# Antibody mutations at the interface with an AlpA family protein

The target is an AlpA family phage regulatory protein from Pseudohongiella sp.

Target sequence: MNQSTPIHLLRMPDVTKRMGVSKATIYNMINEGTFPPPVKLGERTSVFPEHEVAKLQTAIIAGASNEEVKQIVISIQETRKFGH

Starting antibody Fv, with heavy (HC) and light (LC) chains each numbered sequentially: VH: EVKLEESGGGLVQPGGSMKLSCVASGITFSNYSFSWVRQSPEKGLEWVAEIRSKSYNYATHYAASVKGRFTISRDDSKSSVYLQMNNLRPEDTGIYYCTTYNDYRDDDDYWGQGTSLTVSS VL: DIVLTQSPASLAVSLGQRATISCRASESLSLFGVRLLNWFQQRPGQPPKLLIYAGSYLLSGVPARFSGSGSGTDFSLNIHPMEEDDTAMYFCQQVLKLPLTFGGGTKLEIK

Backbone model:
């Protein structure tokens, strides 16, 4: 059995299945700042780090407000820019 | 509905110049990067040039075979992309497609119908 | 530049049978388990159209009889069952690095 690797990358179909919402809803959330935008892998391929999706799911399940979710997304994007 | 409409192709002599245009509709233009891909019987499909979206500061990249001779540009206010081609050679002959892709979406890949360029004496 | 070699160059398949098209890359197109390879269909007189991205994900509106598989340097496009509308040229494309490159194409037709 493979253990979880430190890097699991999801594609949009995986994200919609994980989140239980449409692709359009995910893109609206990205525009509103309540979902992290994808990371580009290579020249054309967009991926979503699984641990970031899981972090948002956990926060929402714990009752995070819309504003708290936005702050989590900001923190995620800052982590991407400046390492960890 | 997304539409990309190329124009400006034709017959030109070696050493000549030509400017291609591509008009896009049905998208938020500034969110999209654009490229030109050409097709010929001899070389098949060849990526020629790209110009990135506003988020990527409109960065440009070129295939080695056209660098220094071709210039890609865009005018977001006109929803248009251009390819200025100078010092044309017979090997530049082909059908030129305007293509676009979204910086966030892998499934937003659109192609125009193409415009034909023939470089011949 | 990354070279993509398609095989066969031409393929004739009976209606209802399986068509398999191969694409081999000069270097690995897999990165962190993600396949940086696309498949395009070009019907006569039309521009290329994206069918499959990231090795195996079908675009909306592409029939389920199309599938992509493989990893590393070896990739395949499968069509089963073959239908008349599937007569076209098929190209693979790598999206790992610039310049973006395409395979030489495979002509698929009804036997």
């Amino acid at each position: 059995m493979n253990q979880s690797t430190p890097i699991h990358l999801l594609r949009m179909p995986d994200v919609t299945k994980r989140m239980g919402v449409s692709k359009a809803t995910i893109y609206n959330m990205i525009n509103e700042g309540t979902f992290p935008p994808p990371v580009k892998l290579g020249e054309r391929t967009s991926v979503f780090p699984e641990h970031e999706v899981a972090k948002l799911q956990t926060a929402i399940i714990a009752g995070a407000s819309n504003e708290e979710v936005k702050q989590i997304v900001i923190s995620i994007q800052e982590t991407r820019k400046f390492g960890h | 509905e997304v539409k990309l409409e190329e124009s400006g192709g034709g017959l030109v002599q070696p050493g000549g110049s030509m400017k291609l245009s591509c008009v896009a509709s049905g998208i938020t233009f500034s969110n999209y990067s654009f490229s030109w891909v050409r097709q010929s019987p001899e070389k098949g499909l060849e990526w020629v040039a790209e110009i990135r979206s506003k988020s990527y500061n409109y960065a440009t990249h070129y295939a080695a075979s056209v660098k220094g001779r071709f210039t890609i540009s865009r005018d977001d206010s006109k929803s248009s992309v251009y390819l200025q081609m100078n010092n044309l050679r017979p090997e530049d002959t082909g059908i030129y497609y305007c293509t676009t892709y979204n910086d966030y979406r892998d499934d937003d890949d659109y192609w125009g119908q193409g415009t034909s360029l023939t470089v011949s004496s | 530049d990354i070279v993509l070699t398609q095989s066969p160059a031409s393929l004739a398949v009976s209606l209802g049978q399986r068509a398999t098209i191969s694409c081999r890359a000069s270097e690995s197109l897999s990165l962190f388990g993600v396949r940086l390879l696309n498949w395009f269909q070009q019907r006569p007189g039309q521009p290329p159209k994206l069918l499959i991205y990231a090795g195996s994900y079908l675009l909306s509106g592409v029939p389920a009889r199309f599938s992509g598989s493989g990893s590393g340097t070896d990739f395949s496009l499968n069509i089963h069952p073959m239908e008349e509308d599937d007569t076209a040229m098929y190209f693979c494309q790598q999206v790992l690095k610039l310049p973006l490159t395409f395979g030489g194409g495979t002509k698929l037709e009804i036997k």

Every structure here is computed, and every effect comes from comparing predicted interfaces rather than from measurement.

## CDR-L1 and target L9 and L41

Would the LC L31W, LC F32Y candidate be expected to bind better or worse than the starting design, the initial reference?

Result: Neither; about the same. LC W31 rests against target L41 as the leucine does, and LC Y32 keeps the phenylalanine's contacts with target L9 and L41. The larger side chains find no new partners.

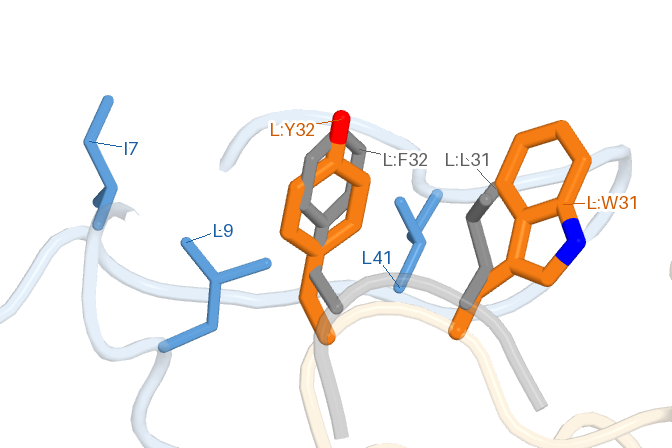
LC L31W and LC F32Y beside target I7, L9 and L41, with old side chains gray, new ones orange and target residues blue. Dashes in these pictures mark polar contacts in a single prediction; the discussion ignores those that don't recur across predictions.

How does LC F32L stack up against the reference on predicted binding?

Result: Roughly level. Leucine still meets target L9 but no longer reaches target L41. LC L31, V34 and L36 also cover that residue, which may make the loss tolerable.

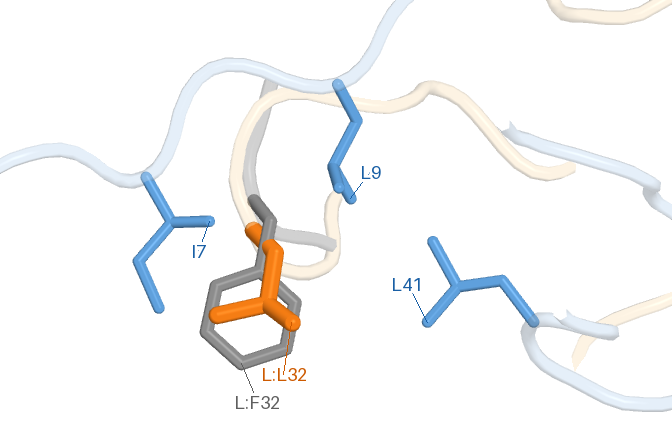
LC F32L with target I7, L9 and L41.

## CDR-H3 and its surroundings

Briefly: what does HC Y101F with HC D107E do to modelled binding?

Result: Improves it, and this candidate becomes the reference. HC F101 lies against target R44 without the tyrosine's hydroxyl, while the longer HC E107 preserves the salt bridge to target K23. Nearby, HC Y104 gains contact with target Y27. A subtly better loop fit is plausible, but neither mutation can be credited alone.

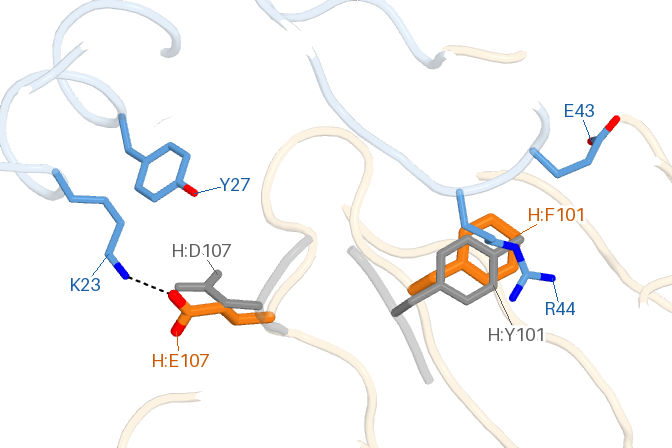
HC Y101F and HC D107E with target K23, Y27, E43 and R44.

Does combining HC N102R, HC D106T and LC L100N enhance predicted affinity?

Result: No, it is greatly diminished, and the complex cannot be modelled reliably. In the reference, HC N102 only grazes target K40, whereas HC D106 forms a salt bridge with it, touches target T45 and hydrogen-bonds to target S46. LC L100 sits against target E43 and R44. Removing an acid and adding a base near a lysine could be costly, as could losing the leucine's packing, but the causes cannot be separated.

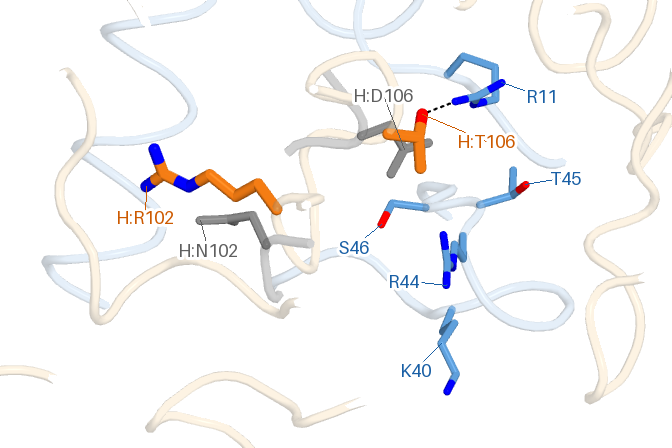
HC N102R and HC D106T with target R11, K40, R44, T45 and S46.

## CDR-L1 along the target's strands

Is LC F32Y with LC G33D predicted to weaken binding?

Result: No, it is essentially unchanged. The tyrosine retains contact with target L9 and L41. LC G33 skims target R11, while the aspartate skims target L9 and forms no salt bridge. HC Y104 loses contact with target Y27 at no evident net cost.

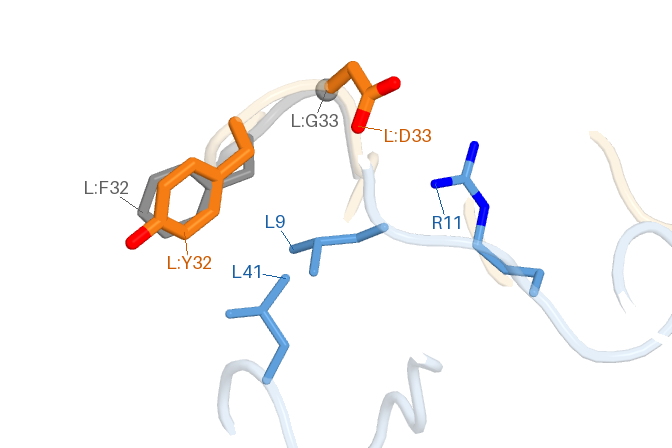
LC F32Y and LC G33D with target L9, R11 and L41.

How should LC L36F rank against the reference in computed binding?

Result: Below it. The ring keeps the leucine's contacts with target L41 and T45 and adds target G42, and HC D106 gains a salt bridge to target R11. However, LC V34 parts from target L9, HC Y104 parts from target Y27, and LC Y57 loses its hydrogen bond to target R11. The added bulk seems to disturb the surrounding fit.

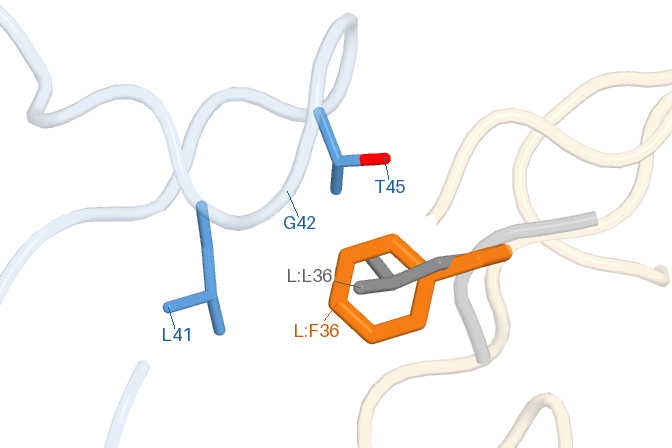
LC L36F with target L41, G42 and T45.

Would LC L36Y be expected to bind better or worse than the reference?

Result: Far worse. No dependable binding arrangement emerges, so the tyrosine's contacts are unknown. Since both aromatic replacements fall behind, the space beside target L41 and T45 probably suits the smaller leucine, and burying a hydroxyl may add a further penalty.

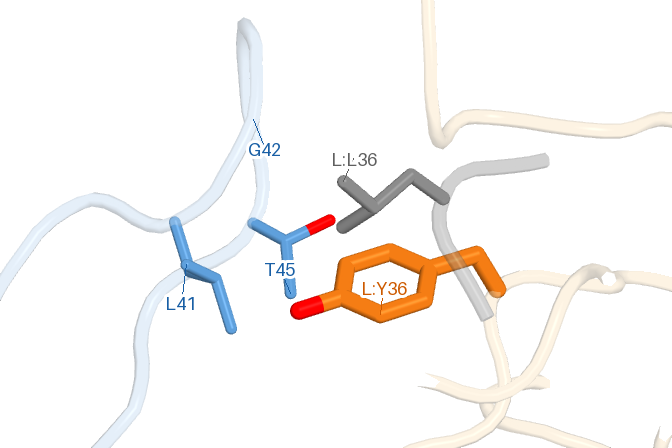
LC L36Y with target L41, G42 and T45.

How does LC F32Y alone compare with the reference on predicted binding?

Result: Roughly level. Either ring lies against target L9 and L41, and the hydroxyl makes no new bond to the target. Nonpolar contact appears to be this position's contribution.

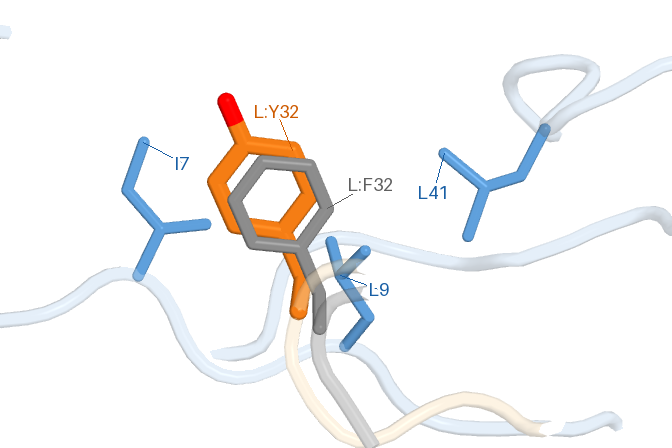
LC F32Y with target I7, L9 and L41.

## The base of CDR-H3 and the LC loops

In short, what does HC D109E do to modelled binding?

Result: No appreciable effect. Neither acid makes lasting contact with the target, so the mutation keeps the charge and adds length without finding a partner there.

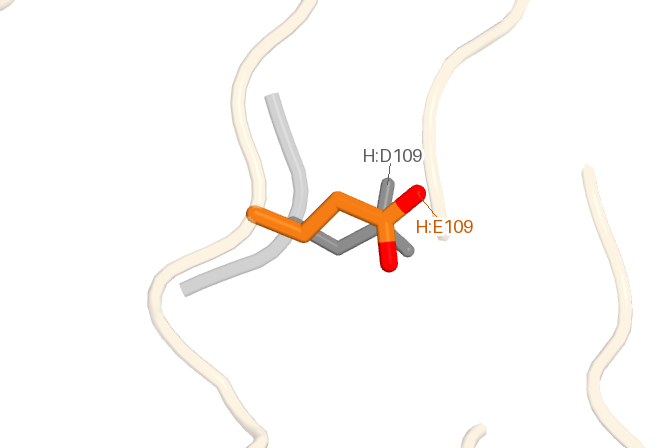
HC D109E, with no target residue near enough to be drawn.

Does the LC F32V, LC Y57Q, LC L100E candidate show enhanced predicted affinity?

Result: No, diminished. LC V32 still meets target L9 and L41. LC Y57 hydrogen-bonds to target R11 and lies against target R11 and P13, whereas glutamine merely brushes the arginine. LC E100 stays against target E43 and replaces packing with a salt bridge at target R44. HC D109 also pairs with that arginine, but HC E50 loses its own bridge to it, and HC Y104 loses a backbone hydrogen bond to target S46. The new charge pairs apparently fail to offset the losses.

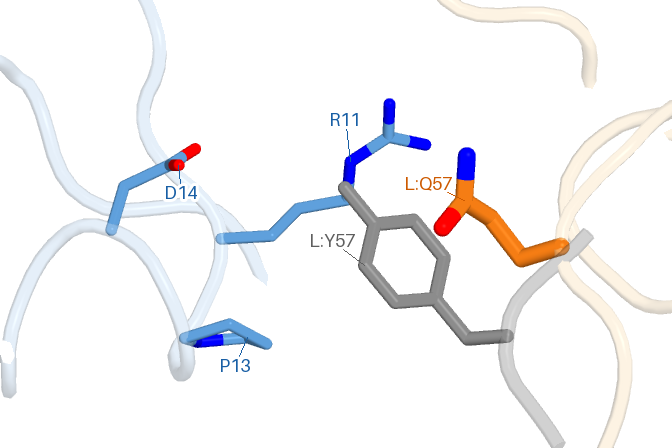
LC Y57Q with target R11, P13 and D14.

Does LC L96Q make the antibody a weaker binder in the predictions?

Result: No, binding is about the same. Leucine and glutamine both make only glancing contact with target G42 and E43, probably too little for polarity to matter.

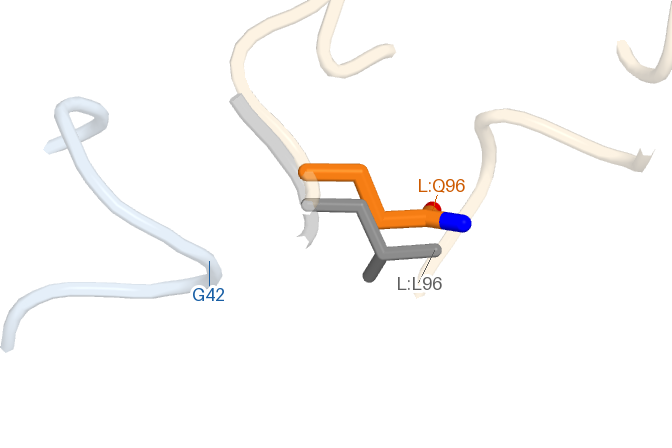
LC L96Q beside target G42.

## Around target R11 and the neighbouring loops

Where does LC Y53E rank in computed binding?

Result: Above the reference, which it replaces. The tyrosine at this framework position has no stable target contact, but glutamate forms a salt bridge with target R11. HC D106 also gains a bridge to that arginine. These charge pairs seem to outweigh the loss of LC Y57's hydrogen bond to target R11 and HC Y104's contact with target Y27.

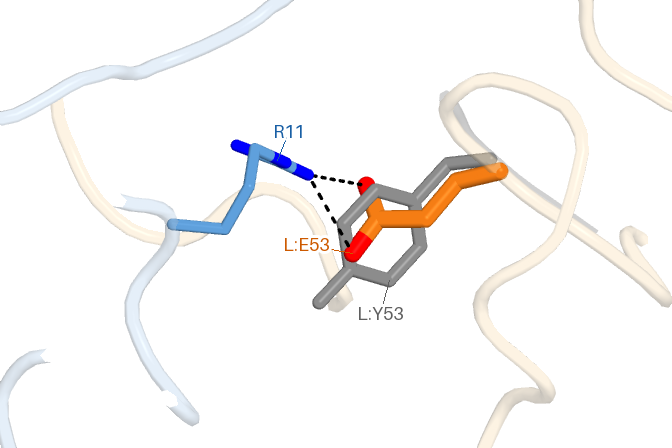
LC Y53E beside target R11.

Would a candidate with HC R52K, HC Y104D and LC G33D be expected to bind better or worse?

Result: Better, and all three mutations enter the reference. Where glycine has no steady partner, LC D33 nestles against target H8 and hydrogen-bonds to it and to the backbone of target L9. HC D104 largely gives up the tyrosine's packing against target I30, P37 and P38, along with its backbone hydrogen bond to target S46. HC K52, unlike the arginine, brings positive charge close to target K40.

Elsewhere, HC D103 exchanges a backbone hydrogen bond to target K40 for a salt bridge, and HC D106 leaves target K40 and T45 for target M12 and K23. The gain may lie in the new hydrogen bonds, this rearrangement or both. LC G33D brings no benefit in its earlier pairing with LC F32Y, so context may matter.

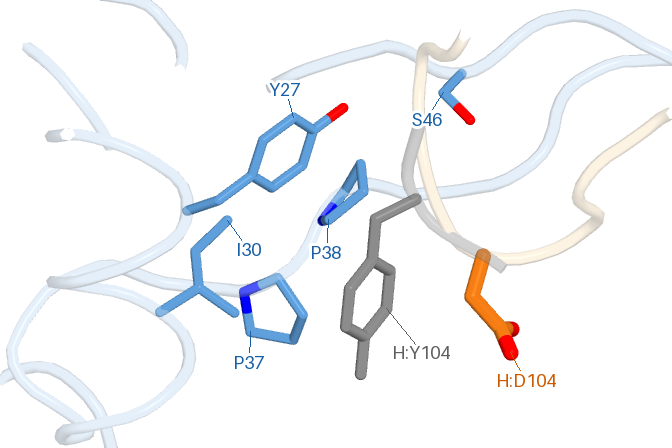
HC Y104D with target Y27, I30, P37, P38 and S46.

How does LC E53Y with LC A54I stack up on predicted binding?

Result: Far behind the reference. The restored tyrosine loses the salt bridge to target R11 and only grazes target P13. LC I54 keeps the alanine's contact with target R11 and adds target T45. HC D106 shifts from target M12, K23 and Y27 to target T45, while HC D103 gains a backbone hydrogen bond to target S46 and HC E107 a salt bridge to target K23. Given the effect of LC Y53E alone, losing the glutamate probably contributes, and the isoleucine's bulk may too.

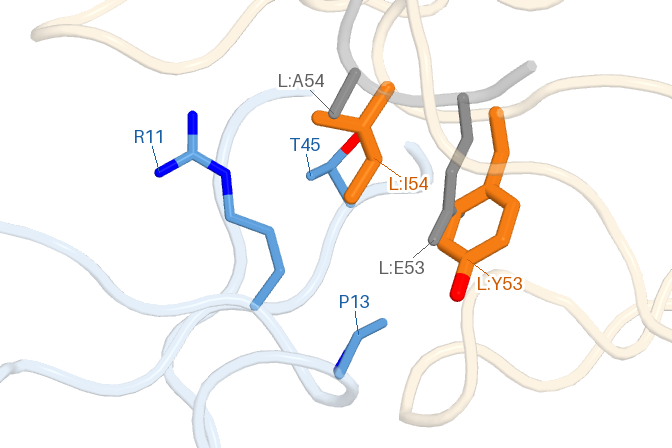
LC E53Y and LC A54I with target R11, P13 and T45.

## Around the target's L41 to T45 turn

Is LC L31K predicted to make this a weaker binder?

Result: No, binding is comparable. Lysine lies against target L41 as leucine and tryptophan do, presumably through the nonpolar stretch of its side chain.

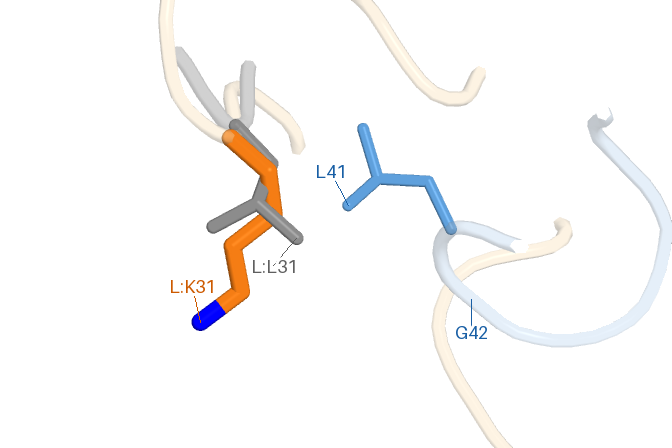
LC L31K with target L41 and G42.

How should LC E53D with LC V95E be ranked in modelled binding?

Result: Below the reference. LC D53 keeps the salt bridge to target R11, and LC E95 keeps the valine's backbone hydrogen bond with target E43 and its packing against target R44, so the local contacts do not explain the drop. HC S35 gains a hydrogen bond to target R44, but HC D106 loses target M12, K23 and Y27. Either mutation might shift how CDR-H3 sits.

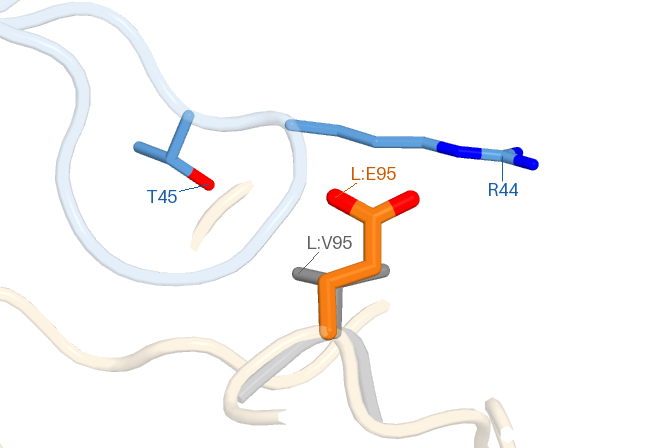
LC V95E with target R44 and T45.

## The whole interface

The best design carries HC R52K, Y101F, Y104D and D107E together with LC G33D and Y53E. It is predicted to bind far better than the starting antibody, and its interface is modelled with confidence.

Final sequence: VH: EVKLEESGGGLVQPGGSMKLSCVASGITFSNYSFSWVRQSPEKGLEWVAEIKSKSYNYATHYAASVKGRFTISRDDSKSSVYLQMNNLRPEDTGIYYCTTFNDDRDEDDYWGQGTSLTVSS VL: DIVLTQSPASLAVSLGQRATISCRASESLSLFDVRLLNWFQQRPGQPPKLLIEAGSYLLSGVPARFSGSGSGTDFSLNIHPMEEDDTAMYFCQQVLKLPLTFGGGTKLEIK

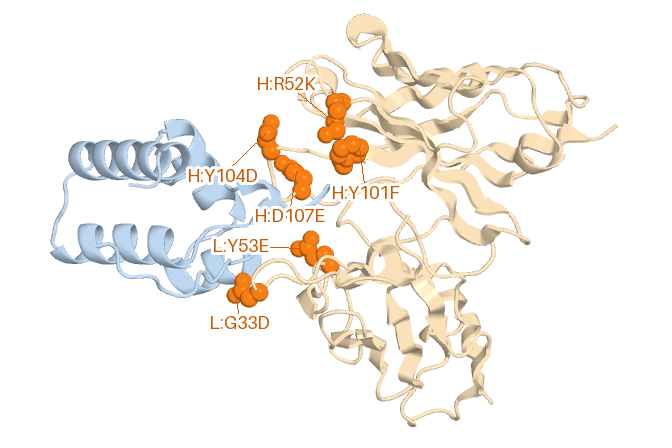
The final complex, with the target pale blue, the antibody pale orange and side chains that differ from the start as orange spheres.

What does this target want from a binder? The predictions favor acids facing its basic residues. The clearest case is glutamate at LC 53, which shares target R11 with HC D106. HC D103 pairs with target K40 and HC E50 with target R44, although neither is tested by mutation. Extra acid is no general remedy: candidates with glutamate at LC 95 or LC 100 fall behind, each alongside other mutations.

The predictions also favor nonpolar cover for target L9 and L41 from LC 32, 34 and 36, with leucine at LC 36. The best design keeps LC A54 and Y57 against target R11, HC F101 against target R44, and LC V95, L98 and L100 around the turn containing target E43. LC 31, LC 32, LC 96 and HC 109 tolerate change without clear gain.

The firmest thing to avoid is an aromatic ring at LC 36. Combined mutations also suggest caution about removing or shortening LC E53, enlarging LC A54, replacing LC Y57, making LC L100 polar, or shifting HC 102 and HC 106 toward positive charge.